Designing a nanobody against an EsaB/YukD family protein

The target is a small protein of the EsaB/YukD family from Eubacteriales, and the sequence used here may be one domain of it. The site in question combines a helix, neighbouring strands and a few loop residues.

Target sequence: MMIVKVIFAEMNHAYDFKVDETQKVKQVATEMAEMIAEKEHLNLSKDPGMFLLCQQNRQSVFLPESTLADNQVSYGDTLFLV

The binder is a nanobody, and it starts as: QVQLQESGGGLVQPGGSLRLSCTASESRLSDGDMGWYRQISGKERELVARISRRDGSTDYSDSVKGRFTITRDNTKNTVYLQMNSLKRGDTAVYYCNAEVEGPYFTLLIWGQGTQVTVSS

The two are predicted to dock like this:
């Protein structure tokens, strides 16, 4: 388990998550979008399964079938949910 | 918007006591674990105490064990931290934390923090 900061680009707000770094990126992104939408009482711009994760530098999007560990995400890293 | 509201901080002499409280603004936050973290100036935020909603079990950092007690009133969506035998090393900003559990991970909700200063 690790803590990461996730910036939800639609709101430009950051959220802290405790995550299992061995979970698939697709599942992580989907669940984060759903939990943020529920917390904020907002309607998502698209299907939760359509959200993607990337590092803060935004150079590339994580492959949906990879894990956070595969993308070398470390404790305390900042990710973008787009 | 979901928010945590903290109170009870302040200035106290060594050996004194304070009681912090934290109330969640929406009832959904009362379903997860809640707790307190602190940030001592120049250090990383660290766990102080946490209480499980599921079975009421508690977890304390070694530095506060026997001196601090966390309790939860689920009917008021509130947690309390009773801090006894305060030492100068307990001076910090104390942050309430609530967990919103998902199937695979946990969203962390933080309060704005309340200052506790232990000084003679």
């Amino acid at each position: 388990m690790m803590i990461v900061k996730v910036i939800f680009a639609e709101m430009n707000h950051a959220y802290d998550f405790k995550v299992d770094e061995t979970q698939k990126v697709k599942q992580v992104a989907t669940e984060m979008a759903e939990m943020i939408a529920e917390k904020e009482h907002l309607n998502l711009s698209k299907d939760p399964g359509m959200f993607l994760l990337c590092q803060q530098n935004r150079q590339s999007v994580f492959l949906p079938e990879s894990t956070l560990a595969d993308n070398q995400v470390s404790y305390g890293d900042t990710l973008f949910l787009v | 918007q979901v928010q945590l509201q903290e109170s009870g901080g302040g200035l106290v002499q060594p050996g004194g006591s304070l009681r912090l409280s934290c109330t969640a603004s929406e009832s959904r936050l009362s379903d997860g674990d809640m707790g307190w973290y602190r940030q001592i100036s120049g250090k990383e935020r660290e766990l102080v105490a946490r209480i499980s909603r599921r079975d009421g079990s508690t977890d304390y950092s070694d530095s506060v064990k026997g001196r601090f007690t966390i309790t939860r009133d689920n009917t008021k969506n509130t947690v309390y931290l009773q801090m006894n035998s305060l030492k100068r090393g307990d001076t910090a900003v104390y942050y309430c934390n609530a967990e919103v559990e998902g199937p695979y991970f946990t969203l962390l909700i933080w309060g704005q923090g309340t200052q506790v200063t232990v000084s003679s």

Residues are numbered sequentially along each chain, not by an antibody scheme. All structures and effects on binding here are computed estimates, and none has been tested by experiment. Each trial is made on the best design so far, the current lead. At first that is the starting design, which the modelling cannot place on the target with confidence.

1. True or false: methionine in place of the binder's Arg28 in CDR1, with glutamine in place of Leu107 in CDR3, boosts affinity? Neither old residue has a known partner. False; predicted affinity goes down. The pair removes a positive charge and makes a greasy position polar, but the binding mode stays uncertain, so no contact explains the loss.

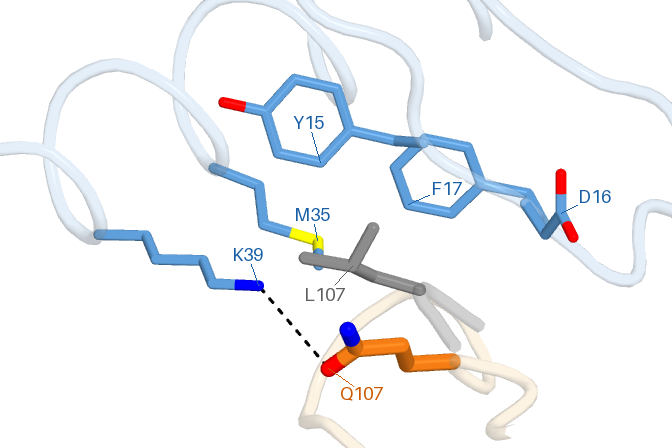
Glutamine in place of Leu107 with the target's Tyr15, Phe17 and Met35, showing the old side chain in gray, the new one in orange and the target in blue. These views use one predicted model apiece and draw its polar contacts as dashes; the text follows the consensus of the predictions, so the two can differ.

2. Were the binder to carry arginine in place of Glu99, a CDR3 residue with no established contacts, how would it fare? Likely worse than the current lead. The change reverses a charge, which could matter near any charged target residue, but the model offers no dependable arrangement in which to check that.

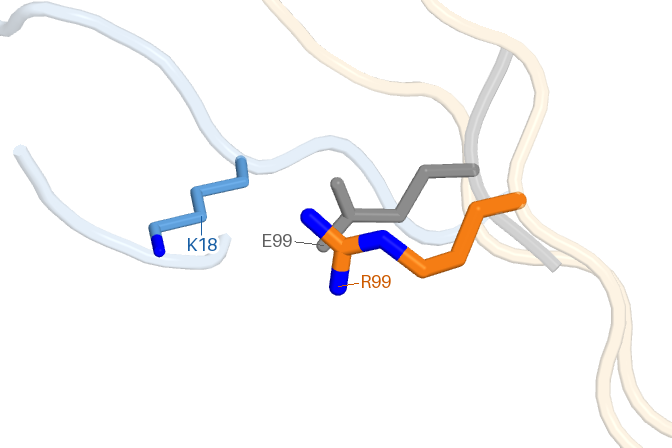
Arginine in place of Glu99, with the target's Lys18.

3. Up, down or flat: binding after threonine in place of Arg28 and phenylalanine in place of Leu107, both still without known partners? Down, by prediction. CDR1 loses a charge and CDR3 gains an aromatic ring. The nanobody remains unplaced, and the loss cannot be assigned to either change.

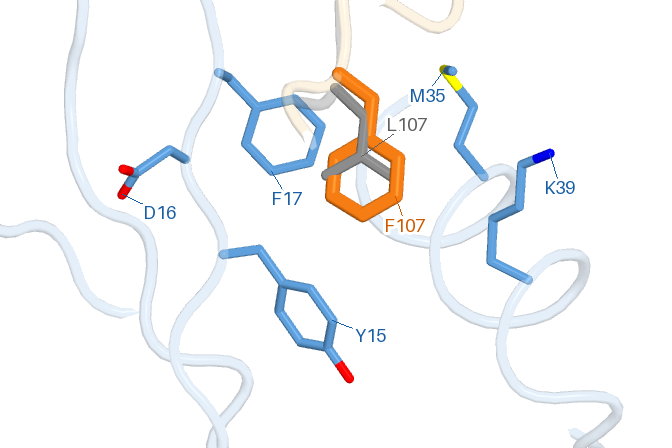
Phenylalanine in place of Leu107, with the target's Tyr15, Phe17 and Met35.

4. Does threonine in place of Leu107, on its own, make a better, worse or equivalent binder? The leucine's contacts are again undefined. A worse binder, the model says. Threonine is shorter and more polar, so it may offer less surface to bury, though no reliable complex emerges to confirm this.

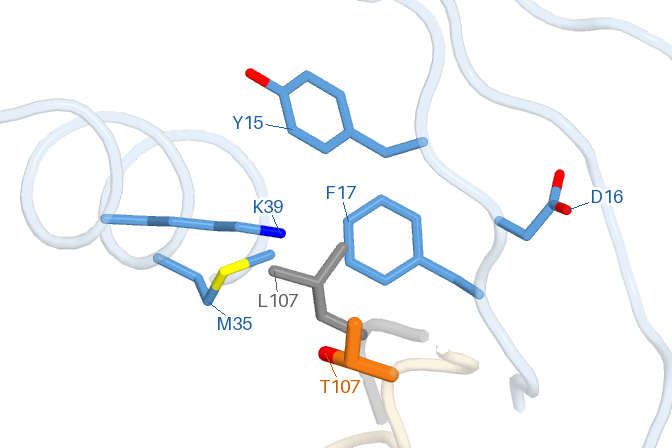
Threonine in place of Leu107, with the target's Tyr15, Phe17 and Met35.

5. Is it true that proline in place of that same Leu107 raises affinity? No; computed affinity falls, and the docking is still unresolved. Proline restricts the backbone and has no amide hydrogen to donate, either of which might disturb the loop.

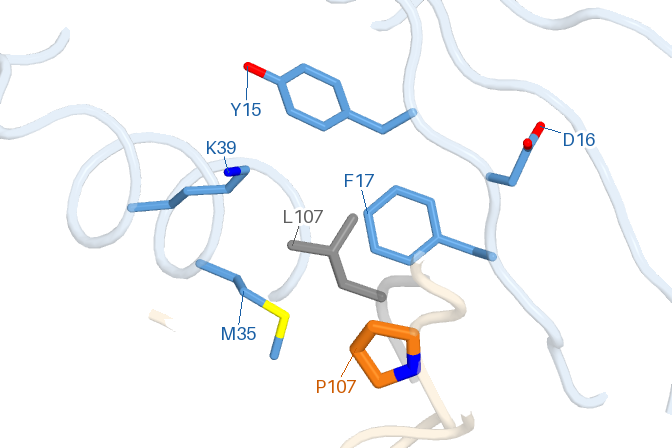
Proline in place of Leu107, with the target's Tyr15, Asp16 and Phe17.

6. How would the binder fare with asparagine in place of Tyr104 and tyrosine in place of Leu108, two CDR3 residues whose partners are not established? Probably worse than the current lead. One position gives up a ring and the other gains one. Without a trustworthy model of the complex, their effects cannot be separated.

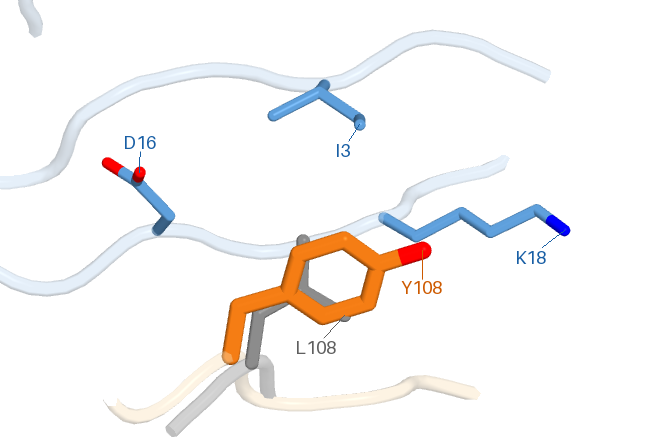
Tyrosine in place of Leu108, with the target's Ile3, Asp16 and Lys18.

7. Which way does binding move with aspartate in place of Leu107, whose surroundings remain unknown? The prediction is down. No clear contacts appear. A carboxylate is costly to bury, so the result would make sense if this position needs a hydrophobic side chain.

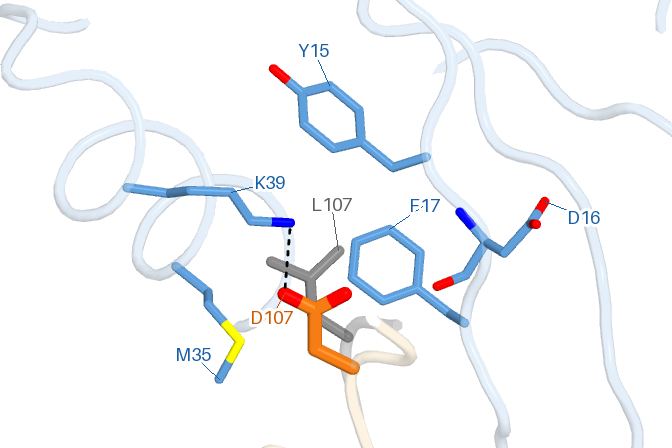
Aspartate in place of Leu107, with the target's Tyr15, Asp16, Phe17 and Lys39.

8. Consider leucine in place of Glu99 and proline in place of Tyr104, neither of which has a defined contact: better, worse or equivalent? A worse binder is predicted. CDR3 loses both an acid and an aromatic ring, and the binder again finds no settled position, leaving the cause open.

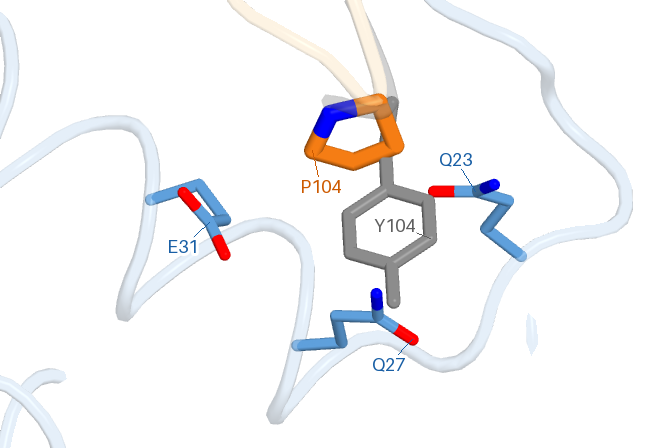
Proline in place of Tyr104, with the target's Gln23, Gln27 and Glu31.

9. True or false: valine in place of Leu107 and lysine in place of Leu108 strengthen binding? Neither leucine has a known partner. False; modelled affinity drops. Shrinking one leucine and charging the other may weaken a hydrophobic stretch, but the complex is too uncertain to show it.

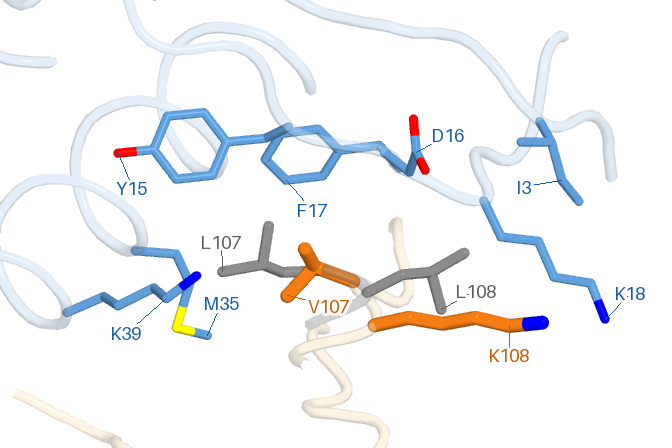
Valine in place of Leu107 and lysine in place of Leu108, with target residues including Ile3, Tyr15, Phe17 and Lys18.

10. Were the binder to carry lysine in place of Arg28 and arginine in place of Pro103 in CDR3, both without established contacts, how would it compare? Likely better than the current lead, and both changes are carried forward. The nanobody now takes a defined position. Arg103 forms salt bridges with the target's Glu31 and Glu34, and its backbone hydrogen-bonds to Glu31, while Lys28 only brushes the target's Glu38 and Lys39. A positive charge suits this acidic stretch of helix, and removing proline frees a backbone amide. Position 103 is thus the more plausible cause, although neither change is tested alone.

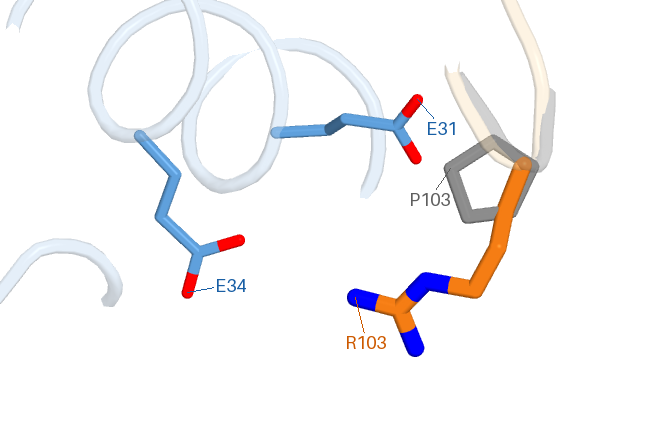
Arginine in place of Pro103, with the target's Glu31 and Glu34.

11. Up, down or flat: binding after leucine in place of Glu99 and glycine in place of Arg103? In the current lead, Glu99 forms a salt bridge with the target's Lys18, and Arg103 pairs with Glu31 and Glu34. Sharply down, by prediction, and the binder loses its defined position. The pair removes charge partners for both strand and helix, and glycine may also loosen the loop. The share of each is unknown. The bridge to Lys18 does suggest, in hindsight, why reversing the charge at 99 fares poorly in trial 2.

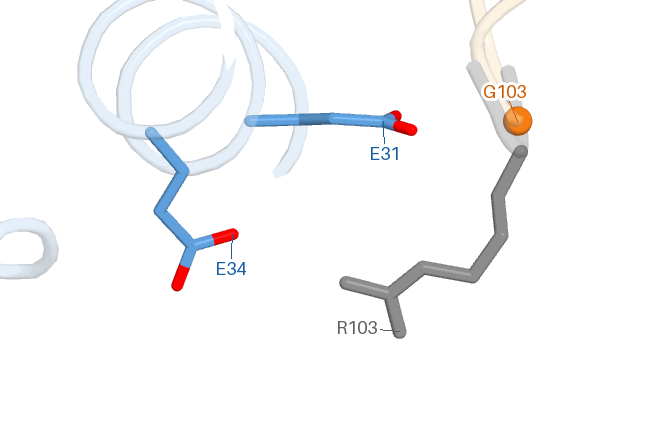
Glycine in place of Arg103, with the target's Glu31 and Glu34.

12. Do tyrosine in place of Leu29 in CDR1 and phenylalanine in place of Leu107 give a better, worse or equivalent binder? Leu29 makes no lasting contact, while Leu107 rests against the target's Tyr15 and Phe17. A far better binder is predicted, and this becomes the current lead. Phe107 keeps both aromatic partners and also reaches the target's Met35, Ile36 and Lys39, spanning strand and helix. Tyr29 merely grazes Lys39, but the binder's framework residue Gln3 now lies against that lysine and hydrogen-bonds to it, including to its backbone.

Fuller packing by the ring is the likeliest explanation, though the two changes are not separated. Recall that phenylalanine at 107 is also part of the losing pair in trial 3, with Thr28 and Pro103 present. Its value may depend on the rest of the binder being seated.

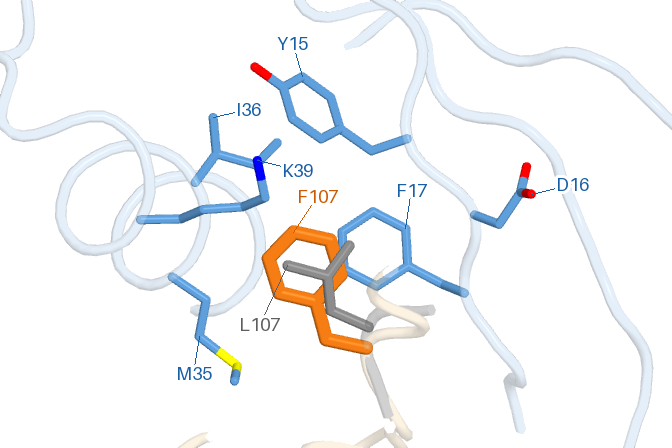
Phenylalanine in place of Leu107, with the target's Tyr15, Phe17, Met35, Ile36 and Lys39.

13. Is it true that isoleucine in place of Val100, a CDR3 residue lying against the target's Met35, increases affinity? No; predicted affinity goes down. Isoleucine touches the same methionine and finds no new partner, while the binder's Gln3 loses its hydrogen bond to the backbone of the target's Lys39. Perhaps the space is already filled, and the extra carbon nudges the binder out of position.

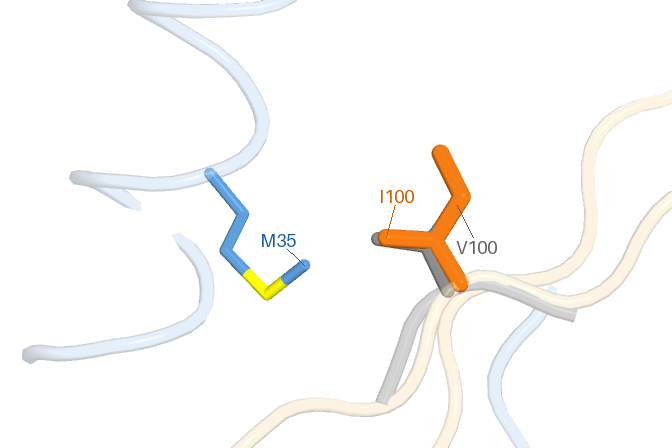
Isoleucine in place of Val100, with the target's Met35.

14. How would the binder fare with isoleucine in place of Thr106? This CDR3 threonine sits against the target's Lys18, and their backbones share a hydrogen bond. Likely better than the current lead, so the change is kept. Isoleucine preserves both interactions and adds contact with the target's Met1. Like threonine, it branches close to the backbone and suits an extended chain. Its larger, nonpolar side chain probably fits better against the methionine and the hydrocarbon stem of the lysine.

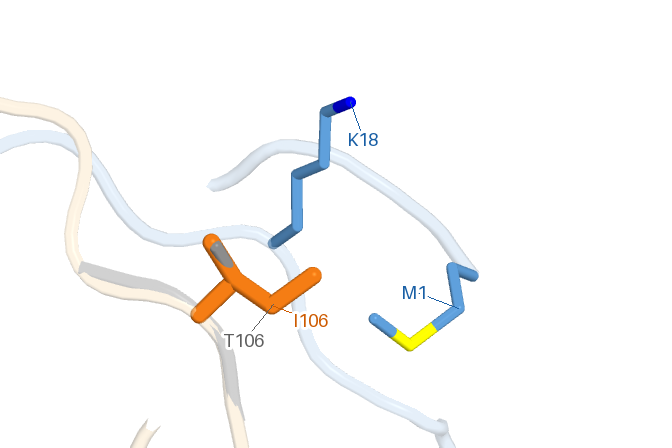
Isoleucine in place of Thr106, with the target's Met1 and Lys18.

15. Where does binding go with arginine in place of Val100 and proline in place of Phe107? Both old residues touch the target's Met35, and Phe107 also meets Tyr15, Phe17, Ile36 and Lys39. Far down, in the model, which can no longer place the binder reliably. Arginine brings bulk and charge to a spot where even isoleucine is disfavoured. Proline removes the ring and may distort the backbone beside the target's strand. Either could be responsible.

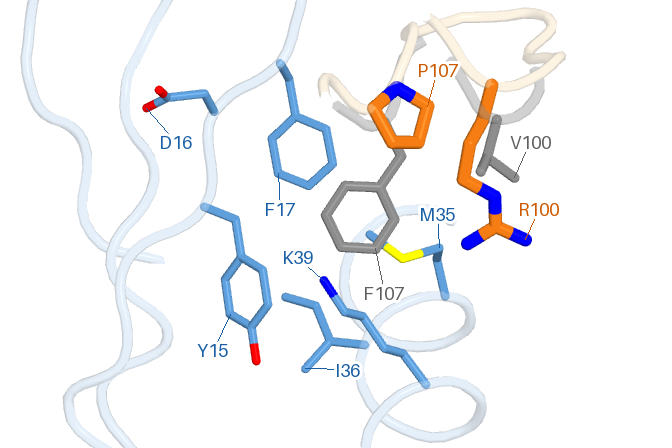
Proline in place of Phe107 and arginine in place of Val100, with target residues including Tyr15, Phe17, Met35 and Ile36.

16. Is the binder better, worse or equivalent with serine in place of Tyr104? The tyrosine lies across the target's Gln23, Gln27 and Glu31, hydrogen-bonding to Gln27 and, through its backbone, to Glu31. Worse, by prediction. Serine keeps the backbone bond and adds another hydrogen bond to Glu31, and the binder's Arg103 now leans on that glutamate. However, the ring's packing and the bond to Gln27 are gone. A small polar contact apparently cannot replace that broad surface.

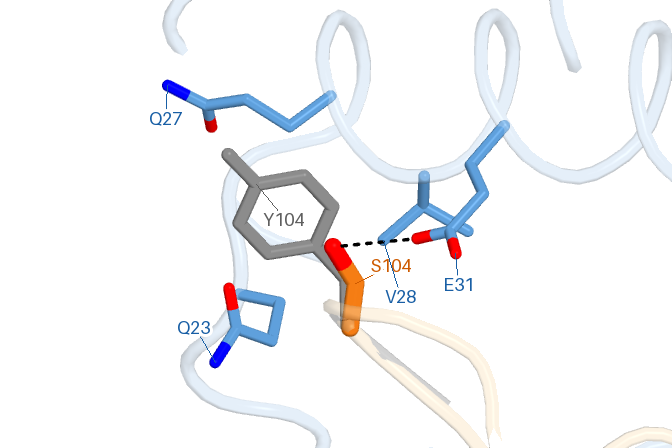
Serine in place of Tyr104, with the target's Gln23, Gln27, Val28 and Glu31.

The best design overall comes from trial 14 and carries Lys28, Tyr29, Arg103, Ile106 and Phe107. It is predicted to bind far better than the start, with a confidently modelled interface.

Final sequence: QVQLQESGGGLVQPGGSLRLSCTASESKYSDGDMGWYRQISGKERELVARISRRDGSTDYSDSVKGRFTITRDNTKNTVYLQMNSLKRGDTAVYYCNAEVEGRYFIFLIWGQGTQVTVSS

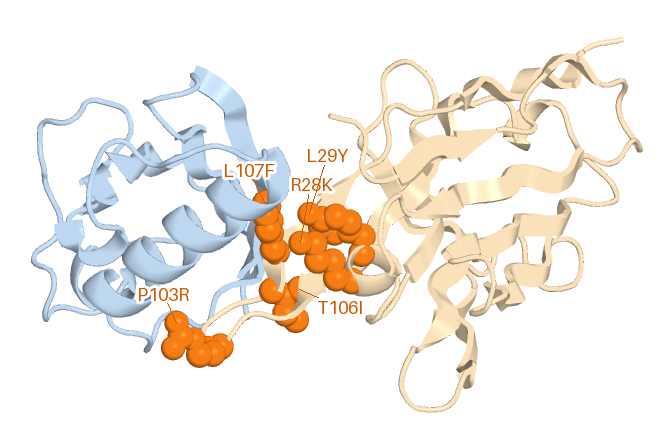
The whole final complex, with the target in pale blue, the binder in pale orange and the side chains that differ from the start as orange spheres.

What, then, does this target want? The predictions favor a CDR3 that lays hydrophobic side chains between helix and strand. The binder's Phe105, never varied, contacts the target's Phe17, Val19, Val28, Glu31, Met32 and Met35, and Phe107 extends that cover to Tyr15, Ile36 and Lys39. On either side of Phe107, the binder's Ile106 and Leu108 pair backbone to backbone with the target's Lys18 and Asp16, and their nonpolar side chains reach Met1 and Ile3 respectively. Position 100 does best with compact valine against Met35, and position 104 with tyrosine over Gln27 and Glu31.

Around this core, the models favor matched charges: the binder's Glu99 with the target's Lys18, and the binder's Lys28 with Glu38, a salt bridge in the final complex. Arginine is the preferred residue at 103, although the final model retains only its backbone bond to Glu31, so its salt bridges are less certain. The framework contributes too, with Gln3 bonding to the target's Lys39 and Trp110 to Asp16.

The predictions argue against polar, charged or proline residues at 107, extra bulk at 100, and loss of the ring at 104 or the acid at 99. Several of these warnings rest on paired changes or on designs with no settled position, so they are best treated as leanings.